The target was a putative gamma-glutamylcyclotransferase from unclassified Pelagibacteraceae.

Target sequence: MGNYFFYGTLRSISVLEKVIGKTSNHLNIIPAFAPKSELRLVIDENFPVIIFGDNYTGVDGILVKGLTDDDIARIRFFEDVEFAPKIMSVEAGGKHQKAEYFSQKGVEPSMNPWFYEEWKEQDEALTLVTTELWMQLYGKYTAEEADQYWNDVKKQAYHKYHSQQ

Starting minibinder sequence: NPFDGLTKEESEIVIAILKRMIAEGKAKVQSLIDQYEKVPPDSERGKALYAQIIATERYIQNLYRMLEAVRAQ

Here is the predicted structure of the unmutated complex.
């Protein structure tokens, strides 16, 4: 049961709860900061990837403790084959703490920044629909098997979201 | 919170100003990215453009933090 730093769409409690399939009442969640990092919009997607550099001012996120093995399995499925877990140091609770984070593996960063506040205002609702449909594949497929359906899931989520207006 | 004590009307004015500044900043960063993509990244011009991109992104992020603080009233 490791500590996780979430900087992207899982920084949203609503998305996190949709992924783990339950409320977050069992979790300890506090603000966290990753120095010398920046968020880039992933090419052709509405979610970010974190990159590192000495000139970057850092990334706000959350430090999450108390994830069960079932929670982690769902989160790893949500991160697909495009991200891989690695360990970093974050600032949280007035001290440096080690945490796992999902690093770039198969995604390509654009030059465009990703802003959490903008995404939350403009895209969170669509992301929740996409997440619901994606997580229906959990338990039926491995992430590697499910990846081939990602474009179909996105198209289905877009249609469902806009039919609900 | 530096925005404590604003009336609803004052908060709406501050929100509108911040949104305009964010929009202007986003237009600036996109223009810088467009220029950066046209030059060698390791050139003096490329390095200068990249530094301006990062500085403009920092500026926009600070504006979003201010916007969140105003809305938390």
């Amino acid at each position: 049961m490791g500590n996780y730093f979430f900087y992207g769409t899982l920084r949203s409690i609503s998305v996190l709860e949709k992924v783990i399939g339950k409320t977050s009442n069992h979790l300890n969640i506090i603000p966290a900061f990753a120095p010398k990092s920046e968020l880039r919009l992933v090419i052709d997607e509405n979610f970010p990837v974190i990159i590192f550099g000495d000139n970057y001012t850092g990334v706000d996120g959350i430090l999450v403790k108390g994830l069960t093995d079932d929670d982690i399995a769902r989160i790893r499925f949500f991160e697909d084959v495009e991200f891989a877990p690695k360990i970093m140091s974050v600032e949280a609770g007035g001290k440096h703490q080690k945490a796992e984070y999902f690093s770039q593996k198969g995604v390509e960063p654009s030059m465009n920044p990703w802003f959490y506040e903008e995404w939350k205002e403009q895209d969170e609702a669509l992301t929740l629909v996409t997440t619901e449909l994606w997580m229906q594949l959990y338990g039926k497929y491995t992430a590697e098997e499910a990846d081939q359906y990602w474009n179909d899931v996105k198209k289905q989520a877009y249609h469902k979201y806009h039919s609900q207006q | 919170n530096p925005f404590d004590g604003l009336t609803k009307e004052e908060s709406e004015i501050v929100i509108a100003i911040l949104k305009r500044m964010i929009a202007e900043g986003k237009a600036k960063v996109q223009s810088l990215i467009d220029q950066y993509e046209k030059v060698p990244p390791d050139s003096e011009r490329g390095k200068a453009l990249y530094a301006q991109i990062i500085a403009t992104e920092r500026y926009i992020q600070n504006l979003y933090r201010m916007l969140e603080a105003v809305r938390a009233q």

All structures and binding effects described here were computed, not measured.

The first step was I54M, in helix 2 of the binder, and the predicted outcome was a loss of affinity. The isoleucine had rested against target Y56, whereas the methionine variant could not be placed reliably on the target. A compact, branched side chain may have suited this spot better than a long, flexible one. The starting design remained the baseline.

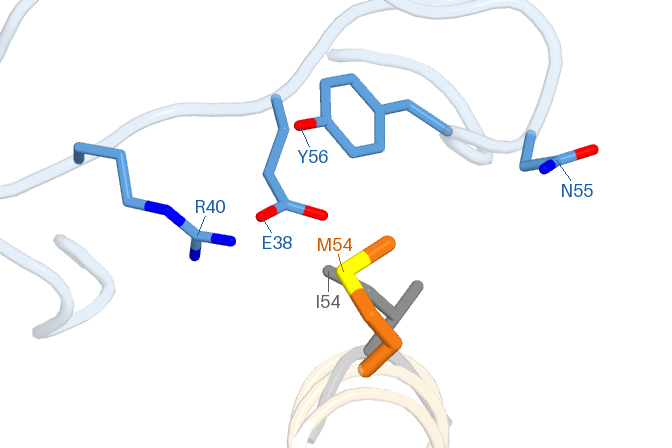
I54M near target E38, R40, N55 and Y56, with the old side chain in gray, the new one in orange and target residues in blue. Dashes in these pictures mark polar contacts in a single prediction; the text goes by what most predictions agree on, which may be fewer bonds.

Introducing Y64N into helix 2 greatly decreased the predicted affinity. The tyrosine had lain against target F115, E117 and E118, and without it no dependable binding arrangement emerged. Asparagine was probably too small and polar to replace the broad surface of an aromatic ring. Y64 was retained.

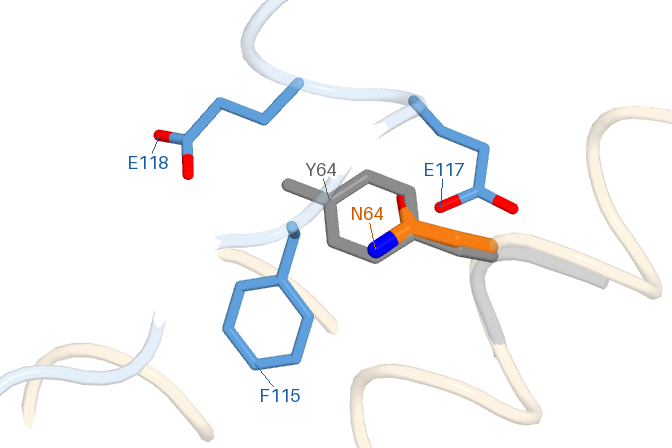
Y64N laid onto the earlier design's pose, with target F115, E117 and E118.

The next substitution, Q30S in helix 1, was computed to be neutral for binding. Serine gave up the glutamine's hydrogen bond to target N112 and found no lasting partner, while binder V29 gained contact with target P113. Either the hydrogen bond contributed little or the new packing offset its loss. The baseline was unchanged.

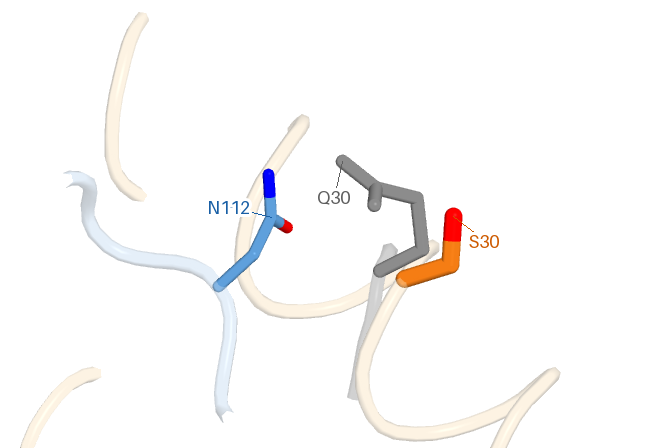
Q30S beside target N112.

When Q61R was applied to helix 2, predicted binding strengthened greatly. The glutamine had only grazed target F115 and E117. Arginine packed against F115 and formed a hydrogen bond to the backbone of target W114, and binder K26 also came into contact with F115. Arginine's long stem and hydrogen-donating tip apparently let it engage both the nonpolar and the polar parts of this target loop. The variant became the baseline.

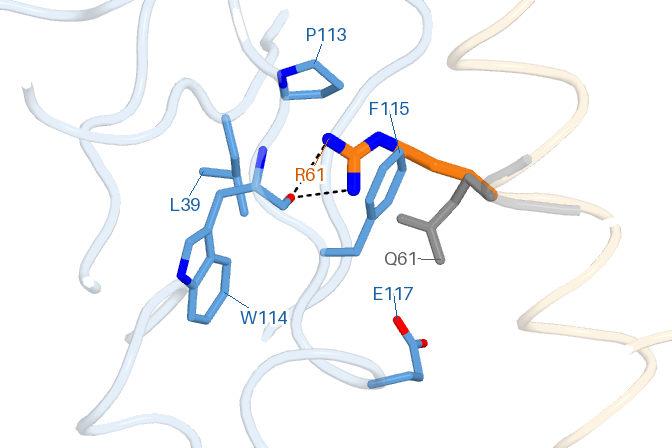
Q61R with target L39, P113, W114, F115 and E117.

For P41K, in a binder loop, the predicted outcome was essentially no change in affinity. Neither proline nor lysine made sustained contact with the target, so the added charge presumably had little to act on. The substitution was not carried forward.

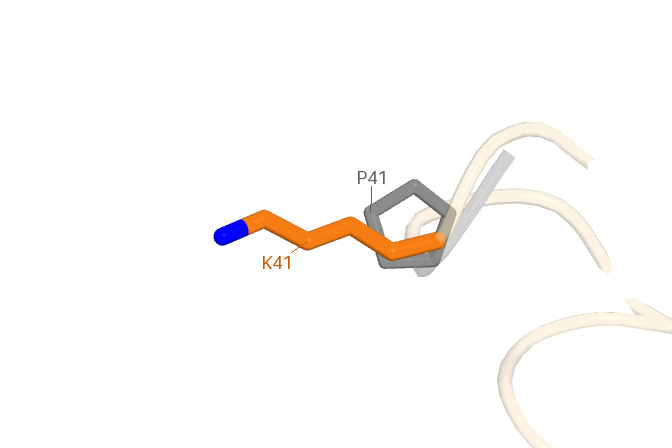
P41K, with no target residue close enough to be drawn.

Introducing I54K sharply decreased the modelled affinity. Lysine formed a salt bridge with target E38, but it also brought a positive charge close to target R40 and gave up the packing against target Y56. Elsewhere, binder Y50 lost its hydrogen bonds to R40 and Y56, and binder K26 lost contact with target F115. The new ion pair seemingly could not repay the repulsion and the lost contacts, and I54 stayed.

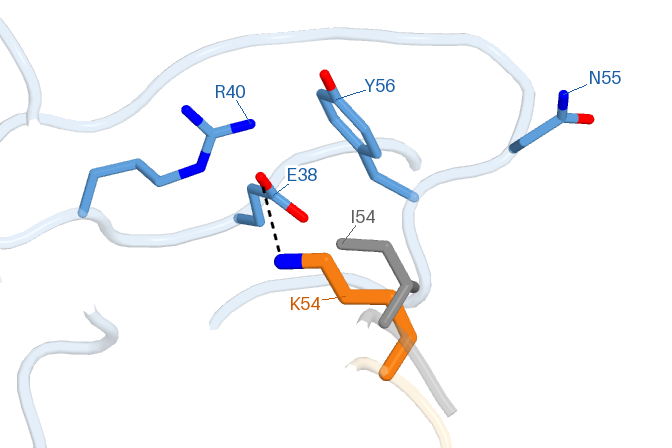
I54K among target E38, R40, N55 and Y56.

R65N, in helix 2, was predicted to be strongly destabilizing for binding. The arginine had formed a salt bridge with target D60, and the variant's position on the target was uncertain. Asparagine, being short and uncharged, could not supply such a pairing, which was the likely cause. The baseline kept R65.

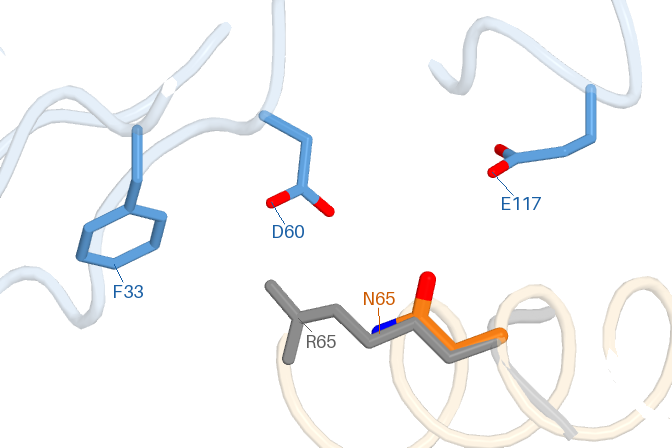
R65N laid onto the earlier design's pose, with target F33, D60 and E117.

When R58A was applied to helix 2, computed binding strengthened. Alanine sat against target T57 just as arginine had, while binder Q30 lost its hydrogen bond to target N112 and binder I33 lost its packing there. These contacts did not explain the gain, although they suggested that a long, charged side chain was unnecessary here. R58A joined Q61R in the baseline.

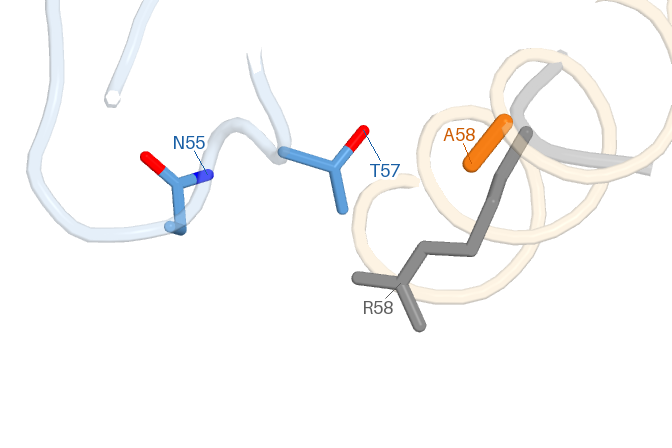
R58A beside target N55 and T57.

The next step, K26F in helix 1, gave a predicted loss of affinity. Lysine had combined packing against target F115 with a salt bridge to target E118. Phenylalanine touched both residues but could not pair with the charge. Placing a bulky, wholly nonpolar ring against a carboxylate may have been unfavorable, and K26 was retained.

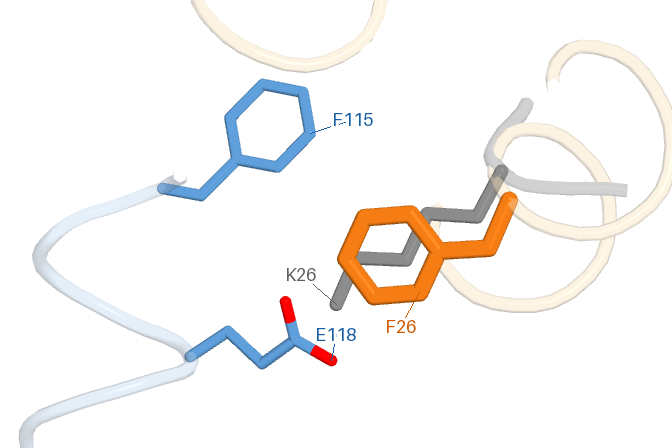
K26F beside target F115 and E118.

Introducing E57V/E68V into helix 2 increased the predicted affinity. Binder E57 had touched target P113 while lying near the like charge of target E38. Valine removed that charge, kept the P113 contact and added packing against target F115. At binder position 68, glutamate had lacked a stable partner, and valine only brushed target E117. Binder I33 also regained contact with target N112. Less repulsion and better nonpolar packing were plausible causes, but neither substitution was tested alone, so the credit could not be divided. Both entered the baseline.

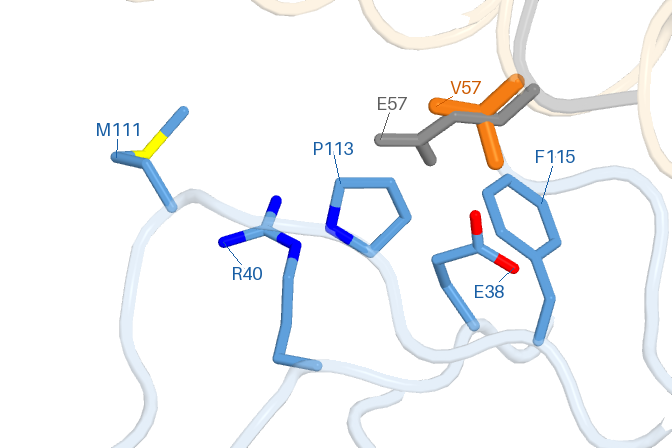
E57V with target E38, R40, M111, P113 and F115.

R61V was computed to be destabilizing for binding. In this baseline, the arginine formed a salt bridge with target E38, lay against target V59 and F115, and hydrogen-bonded to the backbone of target W114. Valine preserved only the F115 contact. Binder I54 and V68 gained packing against target N55 and E117, respectively, while binder V29 lost target P113. A short nonpolar group apparently could not replace arginine's reach and polar interactions, so R61 stayed.

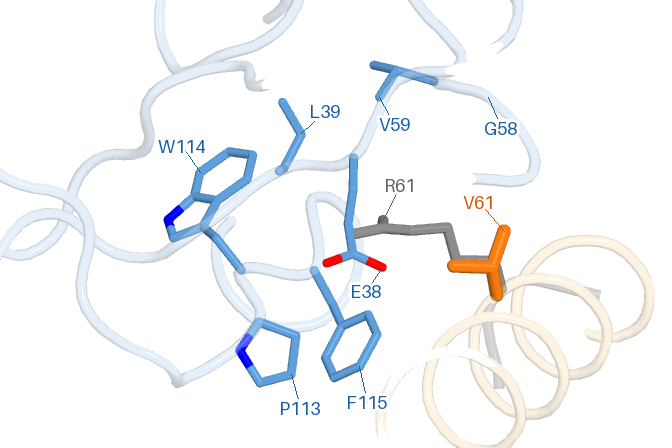
R61V with nearby target residues, including E38, V59, W114 and F115.

When I60M was applied to helix 2, predicted binding persisted at about the same strength. Methionine met target F115 as isoleucine had, although binder K26 lost its contact with that ring. The position seemed to accept either hydrophobic shape, and the baseline kept isoleucine.

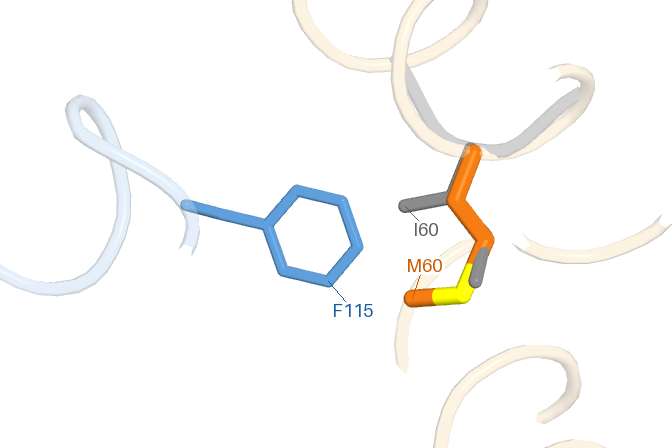
I60M beside target F115.

For R65K, the prediction was no appreciable change in affinity. Lysine preserved the salt bridge with target D60. Set beside R65N, this suggested that the position needed a positive charge on a long side chain, which either basic residue could provide. The substitution was not adopted.

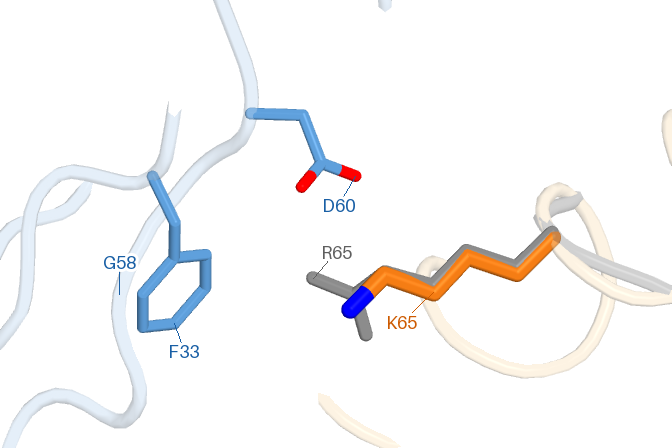
R65K with target F33, G58 and D60.

Introducing V57Y greatly decreased the computed affinity. Tyrosine kept the contact with target P113, pressed against target E38 and R40, and hydrogen-bonded to the backbone of target M111, but it no longer met target F115. Binder I53 gained packing against M111 and binder R71 a salt bridge with target E121, while binder V29 lost P113. The large ring may have forced the helices into a poorer fit despite the added contacts. V57 was retained.

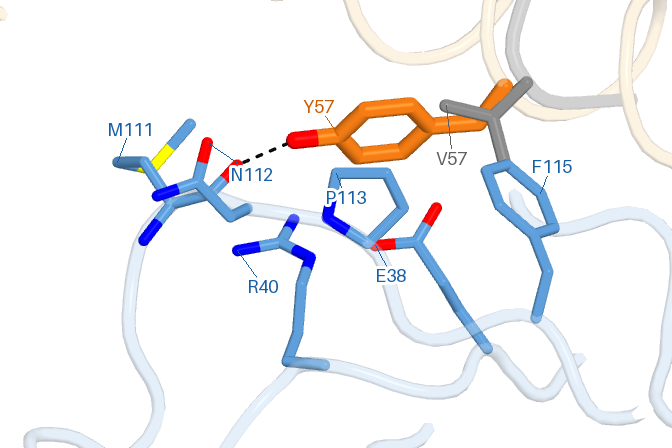
V57Y among target E38, R40, M111, N112, P113 and F115.

K26H was predicted to be neutral for binding. Histidine stayed against target F115 without a salt bridge to target E118, and binder V29 lost contact with target P113. The salt bridge therefore appeared dispensable, and its loss alone was unlikely to explain K26F. A smaller, polar ring may have been easier to accommodate near E118. The baseline kept lysine.

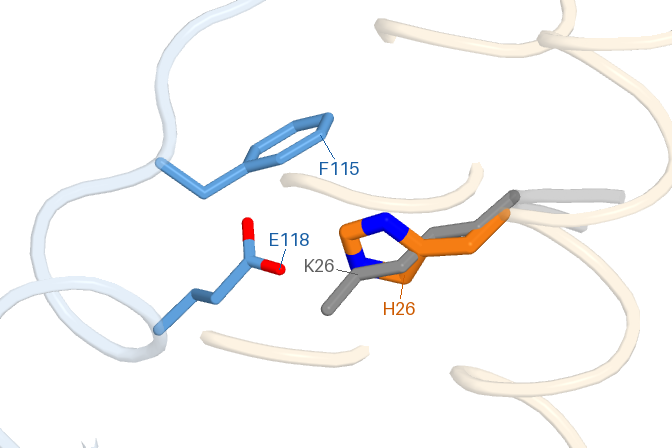
K26H beside target F115 and E118.

When Q30K/Y50E was applied, altering both helices, modelled binding remained about the same. Binder Q30 had only skimmed target N112, and lysine made no lasting contact. Binder Y50 had hydrogen-bonded to target R40 and Y56 and leaned on target M111, whereas glutamate scarcely reached Y56. Binder I54 gained contact with target N55, and binder I33 lost N112. The tyrosine's contacts may have mattered less than they appeared to, although compensation between the substitutions could not be excluded. Neither was carried forward.

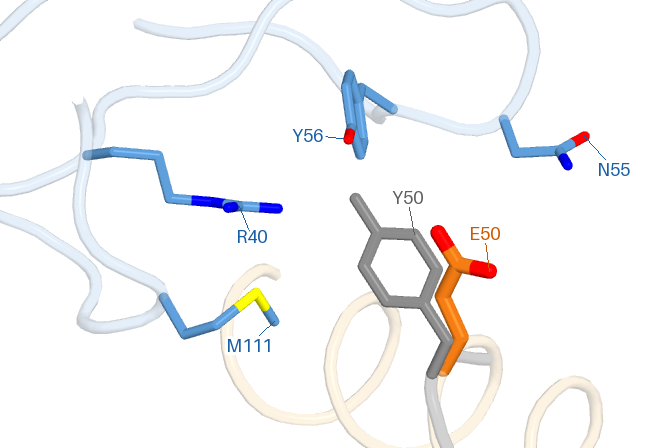
Y50E with target R40, N55, Y56 and M111.

For V57F, the predicted outcome was a loss of affinity. Like tyrosine, phenylalanine lay against target E38, R40 and P113 and gave up target F115. Binder I53 gained contact with target M111, while binder V29 and I33 lost target P113 and N112, respectively. The penalty was smaller than with tyrosine, but its persistence without the hydroxyl suggested that the ring itself fitted poorly. Valine stayed in the baseline.

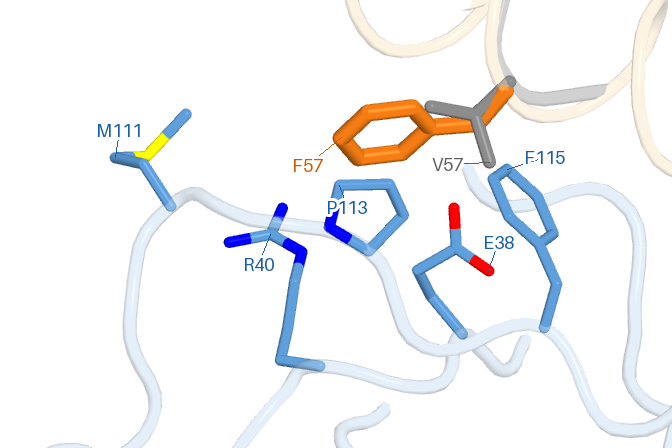
V57F among target E38, R40, M111, P113 and F115.

Introducing Y36R into helix 1 left the predicted affinity roughly unchanged. Tyrosine had packed against target M111, whereas arginine made only glancing contact with it. This packing probably contributed little, and the substitution was not adopted.

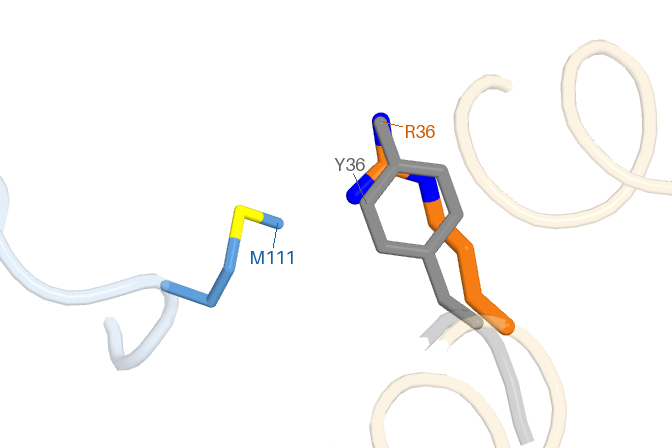
Y36R beside target M111.

The best design overall carried E57V/R58A/Q61R/E68V. It was predicted to bind far better than the starting design, and its interface was modelled with confidence.

Final sequence: NPFDGLTKEESEIVIAILKRMIAEGKAKVQSLIDQYEKVPPDSERGKALYAQIIATVAYIRNLYRMLVAVRAQ

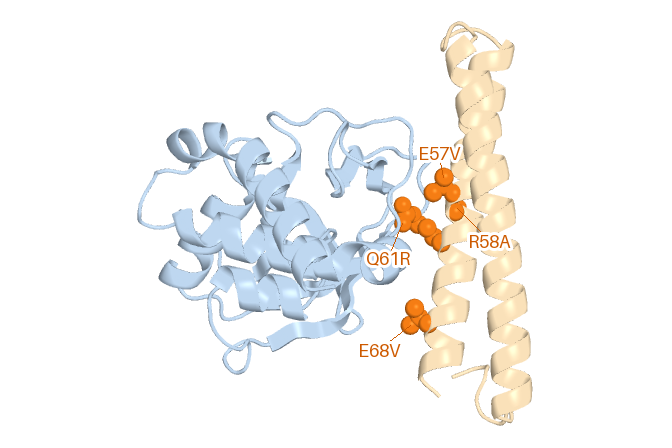
The whole final complex, with the target in pale blue, the binder in pale orange and the side chains that differ from the start as orange spheres.

The predictions favored a binder whose second helix covered target P113 and F115 and made polar contacts around them. Arginine at binder position 61 gave the clearest gain, and in the final model it reached target E38, V59, F115 and the W114 backbone. Binder position 64 favored tyrosine's broad ring against target F115 and E117, and position 65 favored arginine or lysine opposite target D60. Branched hydrophobic residues did best at binder position 54, against target Y56, and at position 57, against P113 and F115, although valine's advantage over glutamate was seen only together with E68V. Alanine was preferred to arginine at binder position 58.

The predictions disfavored aromatic rings at binder position 57, methionine and especially lysine at 54, valine at 61, asparagine at 64 or 65, and phenylalanine at 26. They tolerated histidine at 26, methionine at 60 and the substitutions tried at 30, 36, 41 and 50. A new salt bridge or hydrogen bond was not enough by itself to raise predicted affinity, and the favored side chains were those that preserved the packing against target Y56, P113 and F115.